# Reading a nanobody interface on a bacterial thioesterase

The surface this nanobody covers on its target, a bacterial thioesterase, combines a proline-rich stretch near the N-terminus, a segment near the C-terminus and a neighbouring helix. It offers nonpolar patches, exposed backbone and charged side chains.

Target sequence: MTKPTTLPDIADYPARVTVPLRYNDTDRQGHVNNAVFVTLLETGRVRLLYSGDKGLSPPGTQFVIANLNLDYVAELDWRYPTEVGSGIAKIGTSSIQFSQMIVQEGKVAGRAETVIVLMDDKTRKATPIPDETRALLRQFALPGMVE

Starting nanobody: DVQLVESGGGLVQAGGSLRLSCAASGFTFSDVNMYWGRQAPGKGREWVSGISASGRLIAYASSVKGRFTISRDNAKNTLYLQMNNLKPEDTALYYCVKGPGYIDLDNLDLANLSYWGQGTQVTVSS

Structure prediction before any mutation:
């Protein structure tokens, strides 16, 4: 596996949210707990997927996480807000691959690739993403998004 | 008031080259992904190429890969498309397209997610 030669900047992400940290996000040592990174990334995805009147998940379905690959790049300082960038790299039959990034005070703190799957509530199985949902998701696509 | 002004189109013989430009104003150019689209006579609009806000991500439609080069100059608020080895099937009205910029998910305004310019005509004779 070769190292990527082209990594996005925060400005490349069409969905961005500012998320404050709290002193309670620190561990006993005073460091921001690494688990907080996962929560920040989730906030970015949830704000994208469930914003607006209906959210993007059709009735009787829900999005579930299938995979998270997270690189911790720098520590977070609880005294400053974070910015979470989210964009879509791939839309599969039932899955969405996100590219995500956490920035604080101009520094990259984390990078992630996240796969979520649309699941039918009754069958508990992956279900195809409807055309209406795909159209909305395309608005958050990164250049070169694969379908 | 977003403005996208395309220029550089014209008539060219097959195998020739053109360079399109798009002057952008009314938004923070360096914060948005930009695209070129085109519309051939009697056909729908098609995506041609895209470039991310930083210029780090670039993509091309398979029909133009290897012949077209997208670029941007964030200091001049200008998007470019260098078109080489032009073919008659490249004949189209070429559009500069503003992608979605920073989206405030608490104040989402879907009407501002994308803007298309008026276009510049490219005609490739055989």
């Amino acid at each position: 596996m070769t190292k990527p030669t082209t990594l996005p900047d925060i400005a490349d992400y069409p969905a961005r949210v500012t998320v404050p940290l709290r002193y309670n996000d620190t561990d006993r040592q005073g460091h921001v707990n690494n688990a907080v990174f996962v929560t920040l990334l989730e906030t970015g995805r949830v704000r994208l997927l469930y914003s607006g009147d209906k959210g993007l998940s059709p009735p009787g379905t829900q999005f579930v996480i299938a995979n998270l690959n997270l690189d911790y790049v720098a520590e977070l300082d609880w005294r400053y807000p974070t910015e979470v960038g989210s964009g879509i790299a791939k839309i599969g039959t039932s899955s969405i691959q996100f590219s995500q990034m956490i920035v604080q005070e101009g520094k990259v703190a984390g990078r992630a690739e996240t796969v979520i799957v649309l699941m039918d509530d009754k069958t508990r199985k992956a279900t195809p993403i409807p055309d209406e949902t795909r159209a909305l998701l395309r608005q958050f696509a990164l250049p070169g998004m694969v379908e | 008031d977003v403005q996208l002004v395309e220029s550089g189109g014209g008539l060219v013989q097959a195998g020739g080259s053109l360079r399109l430009s798009c002057a952008a104003s009314g938004f923070t150019f360096s914060d948005v992904n930009m695209y070129w689209g085109r519309q051939a006579p009697g056909k729908g609009r098609e995506w041609v190429s895209g470039i991310s806000a930083s210029g780090r991500l670039i993509a091309y439609a398979s029909s133009v890969k290897g012949r077209f080069t997208i670029s941007r100059d964030n200091a001049k608020n200008t998007l470019y498309l260098q078109m080489n080895n032009l073919k008659p099937e490249d004949t189209a009205l070429y559009y500069c397209v503003k992608g979605p910029g920073y989206i405030d998910l608490d104040n989402l305004d879907l009407a501002n997610l994308s803007y298309w310019g008026q276009g510049t005509q490219v005609t490739v004779s055989s």

Numbering runs sequentially along each chain, without an antibody scheme. All structures and binding outcomes here are computed, not measured.

At the start, the binder's CDR2 lies along target residues T6 to D12, its CDR1 meets target D12 and P143, and its CDR3 reaches target P14, R16, R47 and F140. Each mutant is made from the best design so far and compared with it. All changes are in the binder.

## Mutant 1

Problem: What is the predicted verdict on Y35W+S52V+L57F?

Solution: Detrimental. Binder Y35 only grazes target A141 and P143, S52 hydrogen-bonds to target D12, and L57 rests on target P8 and P143. Valine cannot donate serine's side-chain hydrogen bond, and the other changes add bulk near P143. Any of these could matter, but the mutant cannot be placed reliably on the target. We keep the starting design.

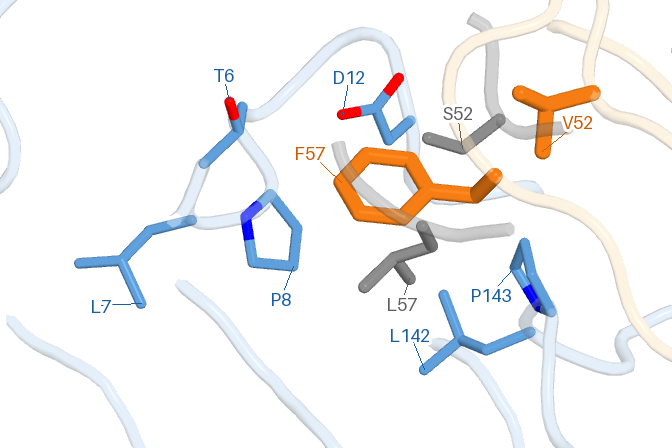
L57F and S52V near target P8, D12 and P143, with old side chains gray, new ones orange and target residues blue. Each close-up shows one of several predicted models, with close polar atoms joined by dashes; the discussion ignores those that don't recur across predictions.

## Mutant 2

Problem: Might the L57W variant be expected to bind the target more poorly?

Solution: Yes, poorer binding is expected. Leucine in this CDR2 position lies against target P8 and P143. Aromatic rings often pair well with prolines, yet the tryptophan mutant finds no dependable binding mode. Perhaps the loop, as it stands, cannot accommodate the ring.

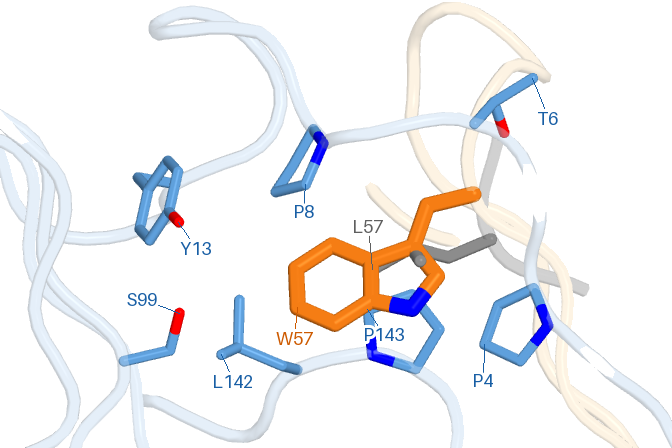
L57W among target P4, P8, Y13, S99, L142 and P143.

## Mutant 3

Problem: In the prediction, does L57F weaken binding?

Solution: Yes, greatly. Leucine's fit against target P8 and P143 gives way to an uncertain placement of the whole binder. Phenylalanine is smaller than tryptophan, so size alone does not explain the result. This change is also enough to do harm without its companions from mutant 1.

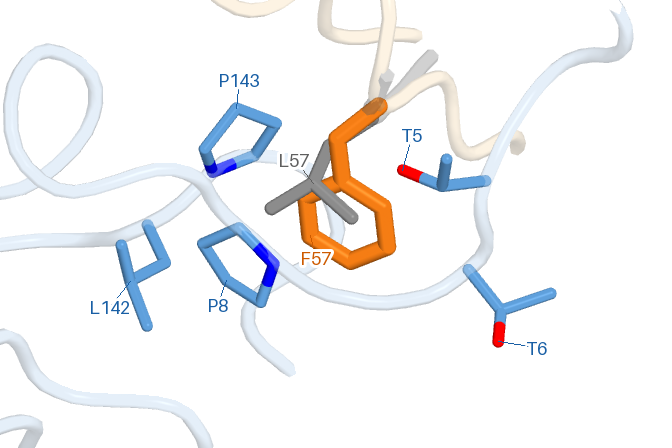
L57F beside target T6, P8, L142 and P143.

## Mutant 4

Problem: Classify the predicted effect of A53E+R56K+L113Y on binding as increased, decreased or unchanged.

Solution: Decreased, by a wide margin. Binder A53 touches target A11 and bonds through its backbone to D12. Binder R56 lies along target T6 and D9 and bonds to the L7 backbone, while binder L113 meets target Q139. No credible complex emerges for the mutant. A glutamate near target D9 and D12 could be repelled, though we cannot separate the three changes.

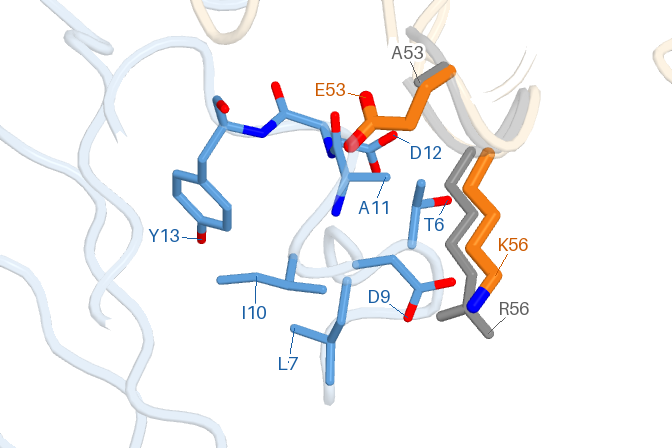
A53E and R56K, overlaid on the earlier design's pose, near target L7, D9, A11 and D12.

## Mutant 5

Problem: What verdict do we expect on A53P?

Solution: Highly beneficial. Proline sits against target D12, giving up alanine's contact with A11 and its backbone hydrogen bond to D12. Elsewhere, binder N33 switches its hydrogen bond from the backbone of target D12 to that of A141. Binder I103 gains target Q139, and binder L105 leaves target V17.

Why would surrendering a hydrogen bond help? Proline restricts the backbone, so it may hold CDR2 in a shape that suits this surface. A53P is carried forward.

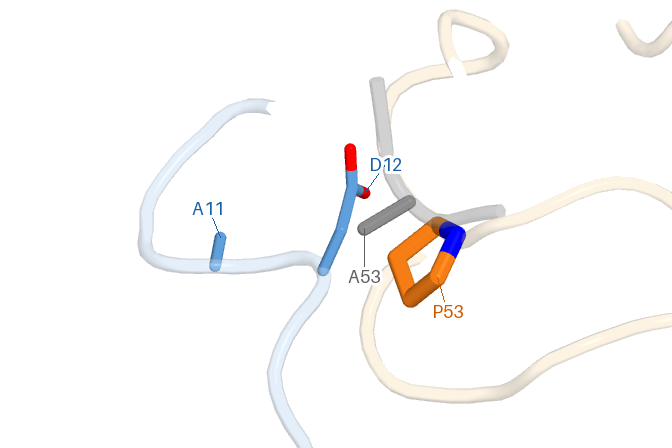
A53P next to target A11 and D12.

## Mutant 6

Problem: Might P53N+Y102L+D106E be expected to bind more poorly?

Solution: Yes, much poorer binding is expected. The mutant removes the proline against target D12, replaces the CDR3 ring lying on target R16, and lengthens the aspartate that forms a salt bridge with target R47. Its position on the target is unresolved. Losing the proline is a reasonable suspect, but no change is tested alone.

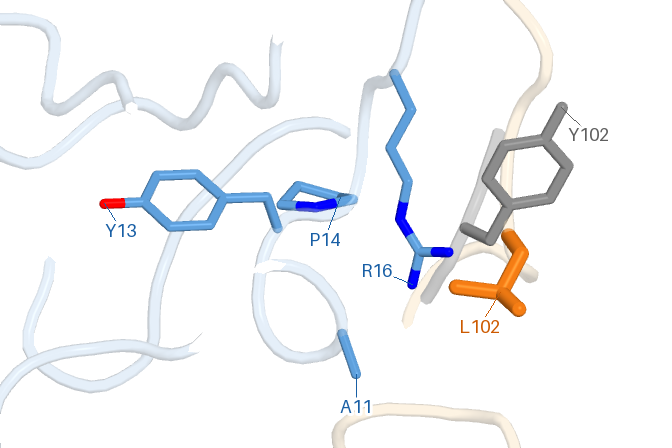
Y102L near target P14 and R16.

## Mutant 7

Problem: Does S54N weaken modelled binding?

Solution: Yes, severely. Binder S54 hydrogen-bonds to target D12 through both backbone and side chain. Asparagine is also a donor, but it is longer, and the mutant no longer docks convincingly. The likely lesson is that this carboxylate needs a short donor at just the right distance.

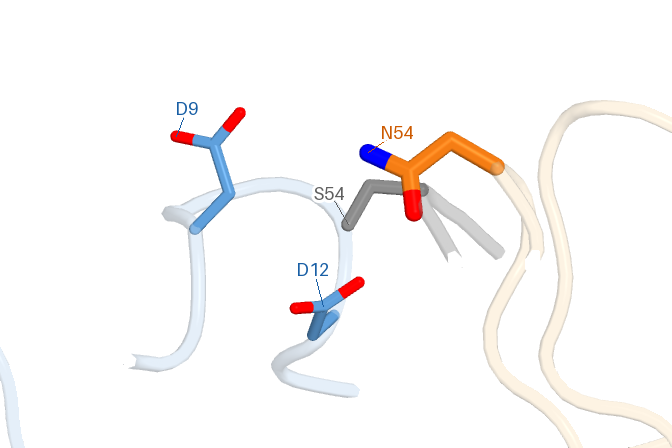
S54N beside target D9 and D12.

## Mutant 8

Problem: Is predicted binding increased, decreased or unchanged by Y102W+L105D+L110I?

Solution: Sharply decreased. In CDR3, Y102 lies on target R16, L105 nestles against target R47, L48 and F140, and L110 touches target L136. The mutant yields no trustworthy arrangement. Although R47 is positive, an aspartate beside L48 and F140 would put charge on a greasy patch. That may be costly, but the other changes could contribute too.

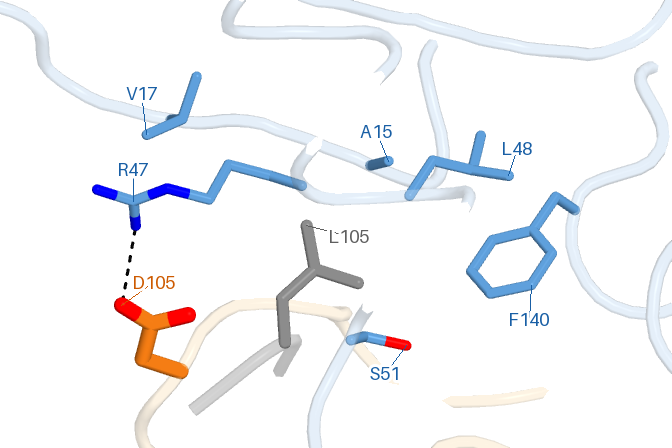
L105D among target V17, R47, L48 and F140.

## Mutant 9

Problem: What is the computed verdict on I103V?

Solution: Beneficial. Valine keeps isoleucine's backbone-to-backbone hydrogen bond with target P14 and its packing against target Q139 and F140. The contacts therefore do not explain the gain, though a slightly smaller branched side chain may fit more comfortably. I103V joins A53P in the best design so far.

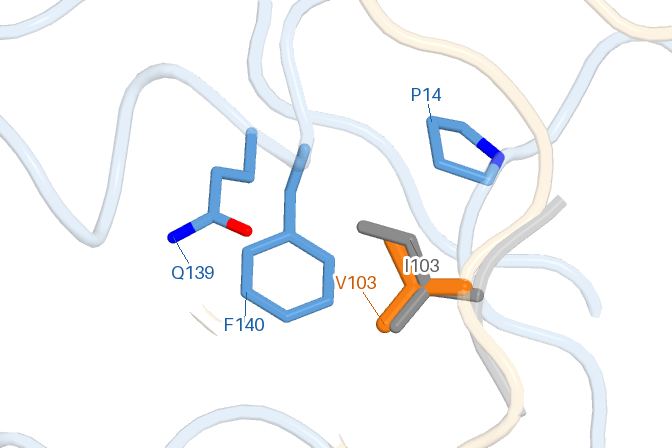
I103V with target P14, Q139 and F140.

## Mutant 10

Problem: With A53P and I103V in place, might L57W be expected to bind more poorly?

Solution: No; binding should be similar. Leucine touches target P8, D12 and P143. Tryptophan keeps both prolines, leaves D12 and extends to target Y13, S99 and L142. A broader footprint brings no clear gain, so leucine stays. Yet this same change was harmful in mutant 2, which shows how much its effect depends on the rest of the binder.

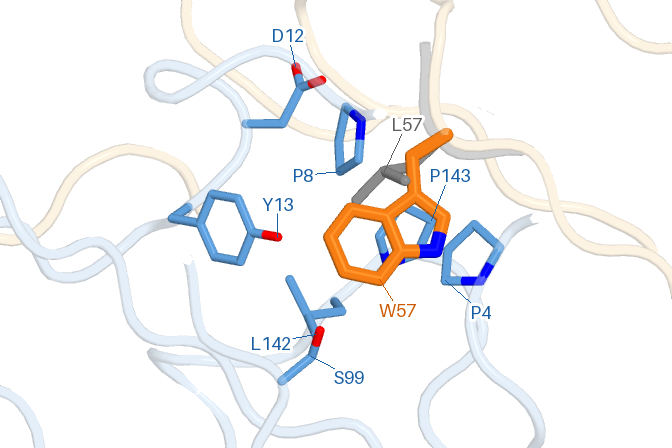
L57W with target P8, D12, Y13, S99, L142 and P143.

## Mutant 11

Problem: Does N33F weaken binding in the model?

Solution: Yes, drastically. Binder N33, in CDR1, hydrogen-bonds to the backbone of target A141 and lies against P143. Phenylalanine cannot make that bond and needs more room, and either could explain why the mutant has no well-defined place on the target.

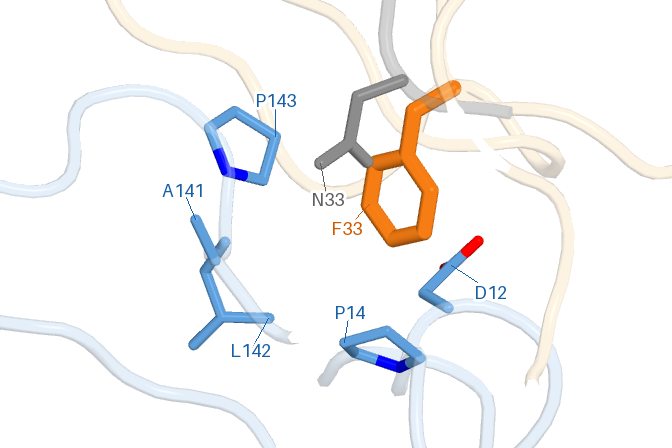
N33F near target D12, P14, A141 and P143.

## Mutant 12

Problem: Classify the expected effect of Y35H on binding as increased, decreased or unchanged.

Solution: Decreased. Tyrosine sits against target P143, whereas the shorter histidine only brushes it. The binder's W47 picks up a contact with target G144, apparently without making up the loss. Tyrosine's reach seems useful here, and it stays.

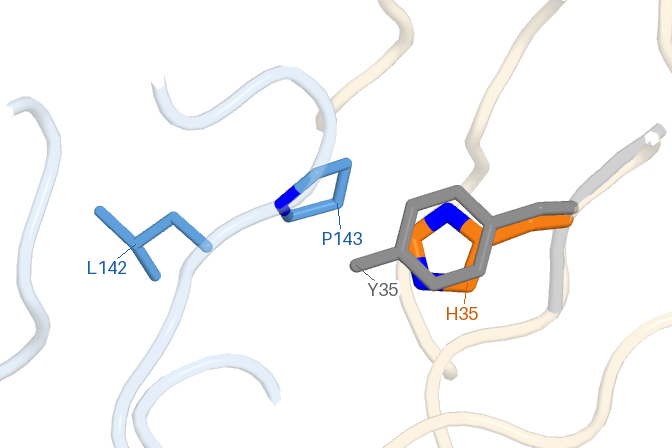
Y35H beside target L142 and P143.

## Mutant 13

Problem: What is the predicted verdict on L57W+L110P+S114F?

Solution: Beneficial. Tryptophan again trades leucine's contact with target D12 for Y13, S99 and L142, keeps P8 and P143, and now reaches P4. In CDR3, P110 gives up leucine's contact with target L136, and F114 skims target R138 and A141, where serine had no lasting partner. Binder Y35 gains a hydrogen bond to the backbone of target L142, while binder S52 loses touch with P143.

L57W alone was neutral on this background, so the gain seems to need at least one CDR3 change, perhaps through an effect on loop shape. All three are carried forward.

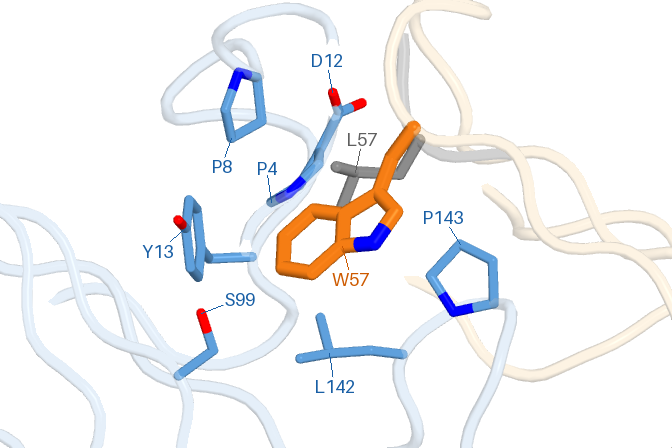
L57W with target P4, P8, Y13, S99, L142 and P143.

## Mutant 14

Problem: Might the R56K variant be expected to bind more poorly?

Solution: No; binding should be about the same. Arginine's hydrogen bond to the backbone of target L7 is replaced by one from lysine's own backbone to target T6. Binder L108 also loses contact with target G52. Either long, positive residue seems acceptable along this stretch, and R56 remains.

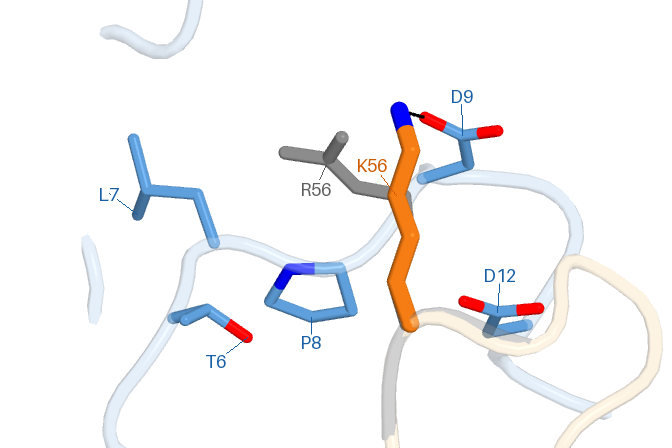
R56K alongside target T6, L7, P8 and D9.

## Mutant 15

Problem: Does D109N weaken predicted binding?

Solution: No, binding looks unaffected. Both aspartate and asparagine make only glancing contact with target Q139, so the charge at this CDR3 position probably matters little. Binder R56 gains contact with target P8 without clear benefit. We keep D109.

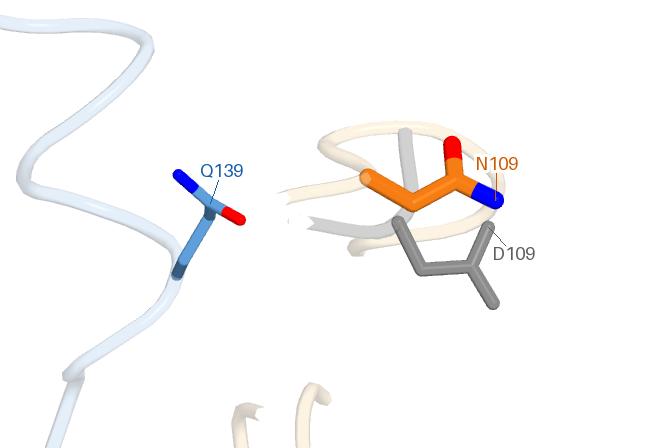
D109N near target Q139.

## Mutant 16

Problem: Does modelled binding increase, decrease or stay unchanged with N33W+W57S+Y102T?

Solution: It decreases steeply, and the binder's placement becomes uncertain. Tryptophan at 33 removes the amide that bonds to target A141, echoing mutant 11. Serine at 57 is too small to span the patch around target P8 and P143, and threonine at 102 offers target R16 less surface. Each is a plausible cost, but their shares are unknown.

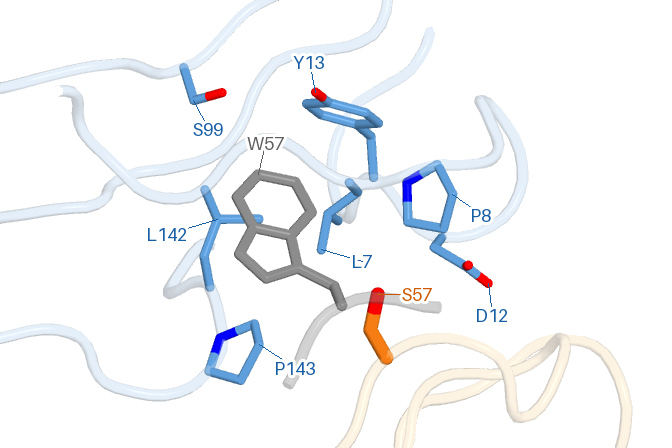
W57S amid target P8, Y13, S99, L142 and P143.

## Mutant 17

Problem: What verdict do we expect on Y102R?

Solution: Neutral. Arginine lies against target R16 as tyrosine does, despite bringing like charges together. Flat guanidinium groups can stack, which may offset the repulsion. Y102 is retained.

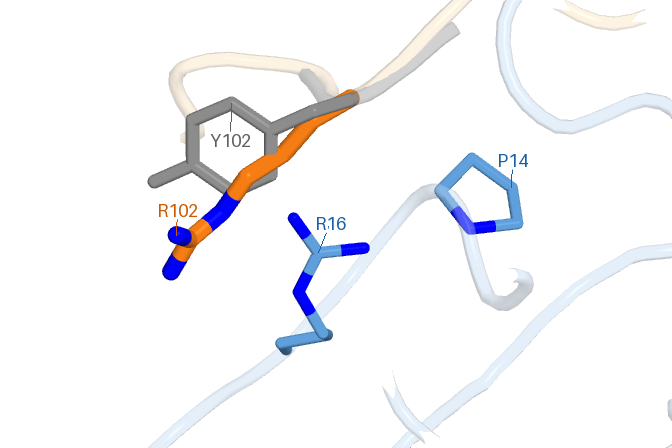
Y102R beside target P14 and R16.

## What this target wants from a binder

The best design overall is mutant 13, which differs from the start by A53P+L57W+I103V+L110P+S114F. It is predicted to bind far better, with a confidently modelled interface.

Final nanobody: DVQLVESGGGLVQAGGSLRLSCAASGFTFSDVNMYWGRQAPGKGREWVSGISPSGRWIAYASSVKGRFTISRDNAKNTLYLQMNNLKPEDTALYYCVKGPGYVDLDNLDPANLFYWGQGTQVTVSS

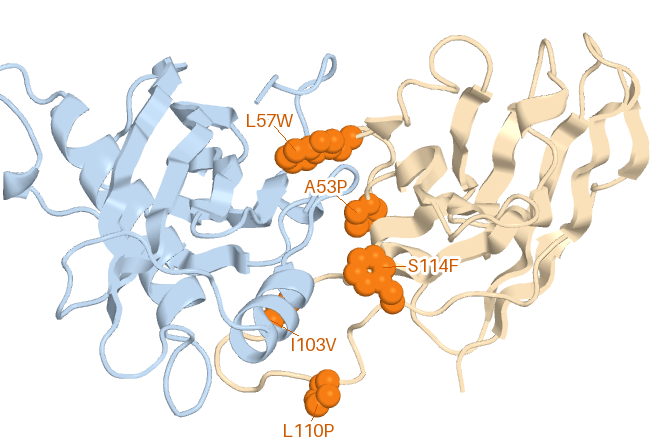
The final complex, with the target pale blue, the binder pale orange and the side chains that differ from the start as orange spheres.

Around target D12, the predictions favor short hydroxyl donors at binder positions 52 and 54, with proline between them. Along target A141 to P143, they favor a small amide at binder 33 and tyrosine at 35, both bonding to exposed backbone. Binder 57 covers target P8 and P143 with leucine or, in a suitable background, tryptophan, which does best alongside P110 and F114.

In CDR3, the predictions favor valine at 103, whose backbone pairs with target P14. The best design also keeps nonpolar L105 against target F140 and acidic D106 opposite target R47, though neither was varied alone. There is more freedom at binder 56 (arginine or lysine), 102 (tyrosine or arginine) and 109 (aspartate or asparagine).

The predictions argue against a bulky ring at binder 33, histidine at 35, asparagine at 54 and phenylalanine at 57, the last tried only in the starting background. Acidic residues at 53 or 105 are suspect, but appeared only in combination with other changes.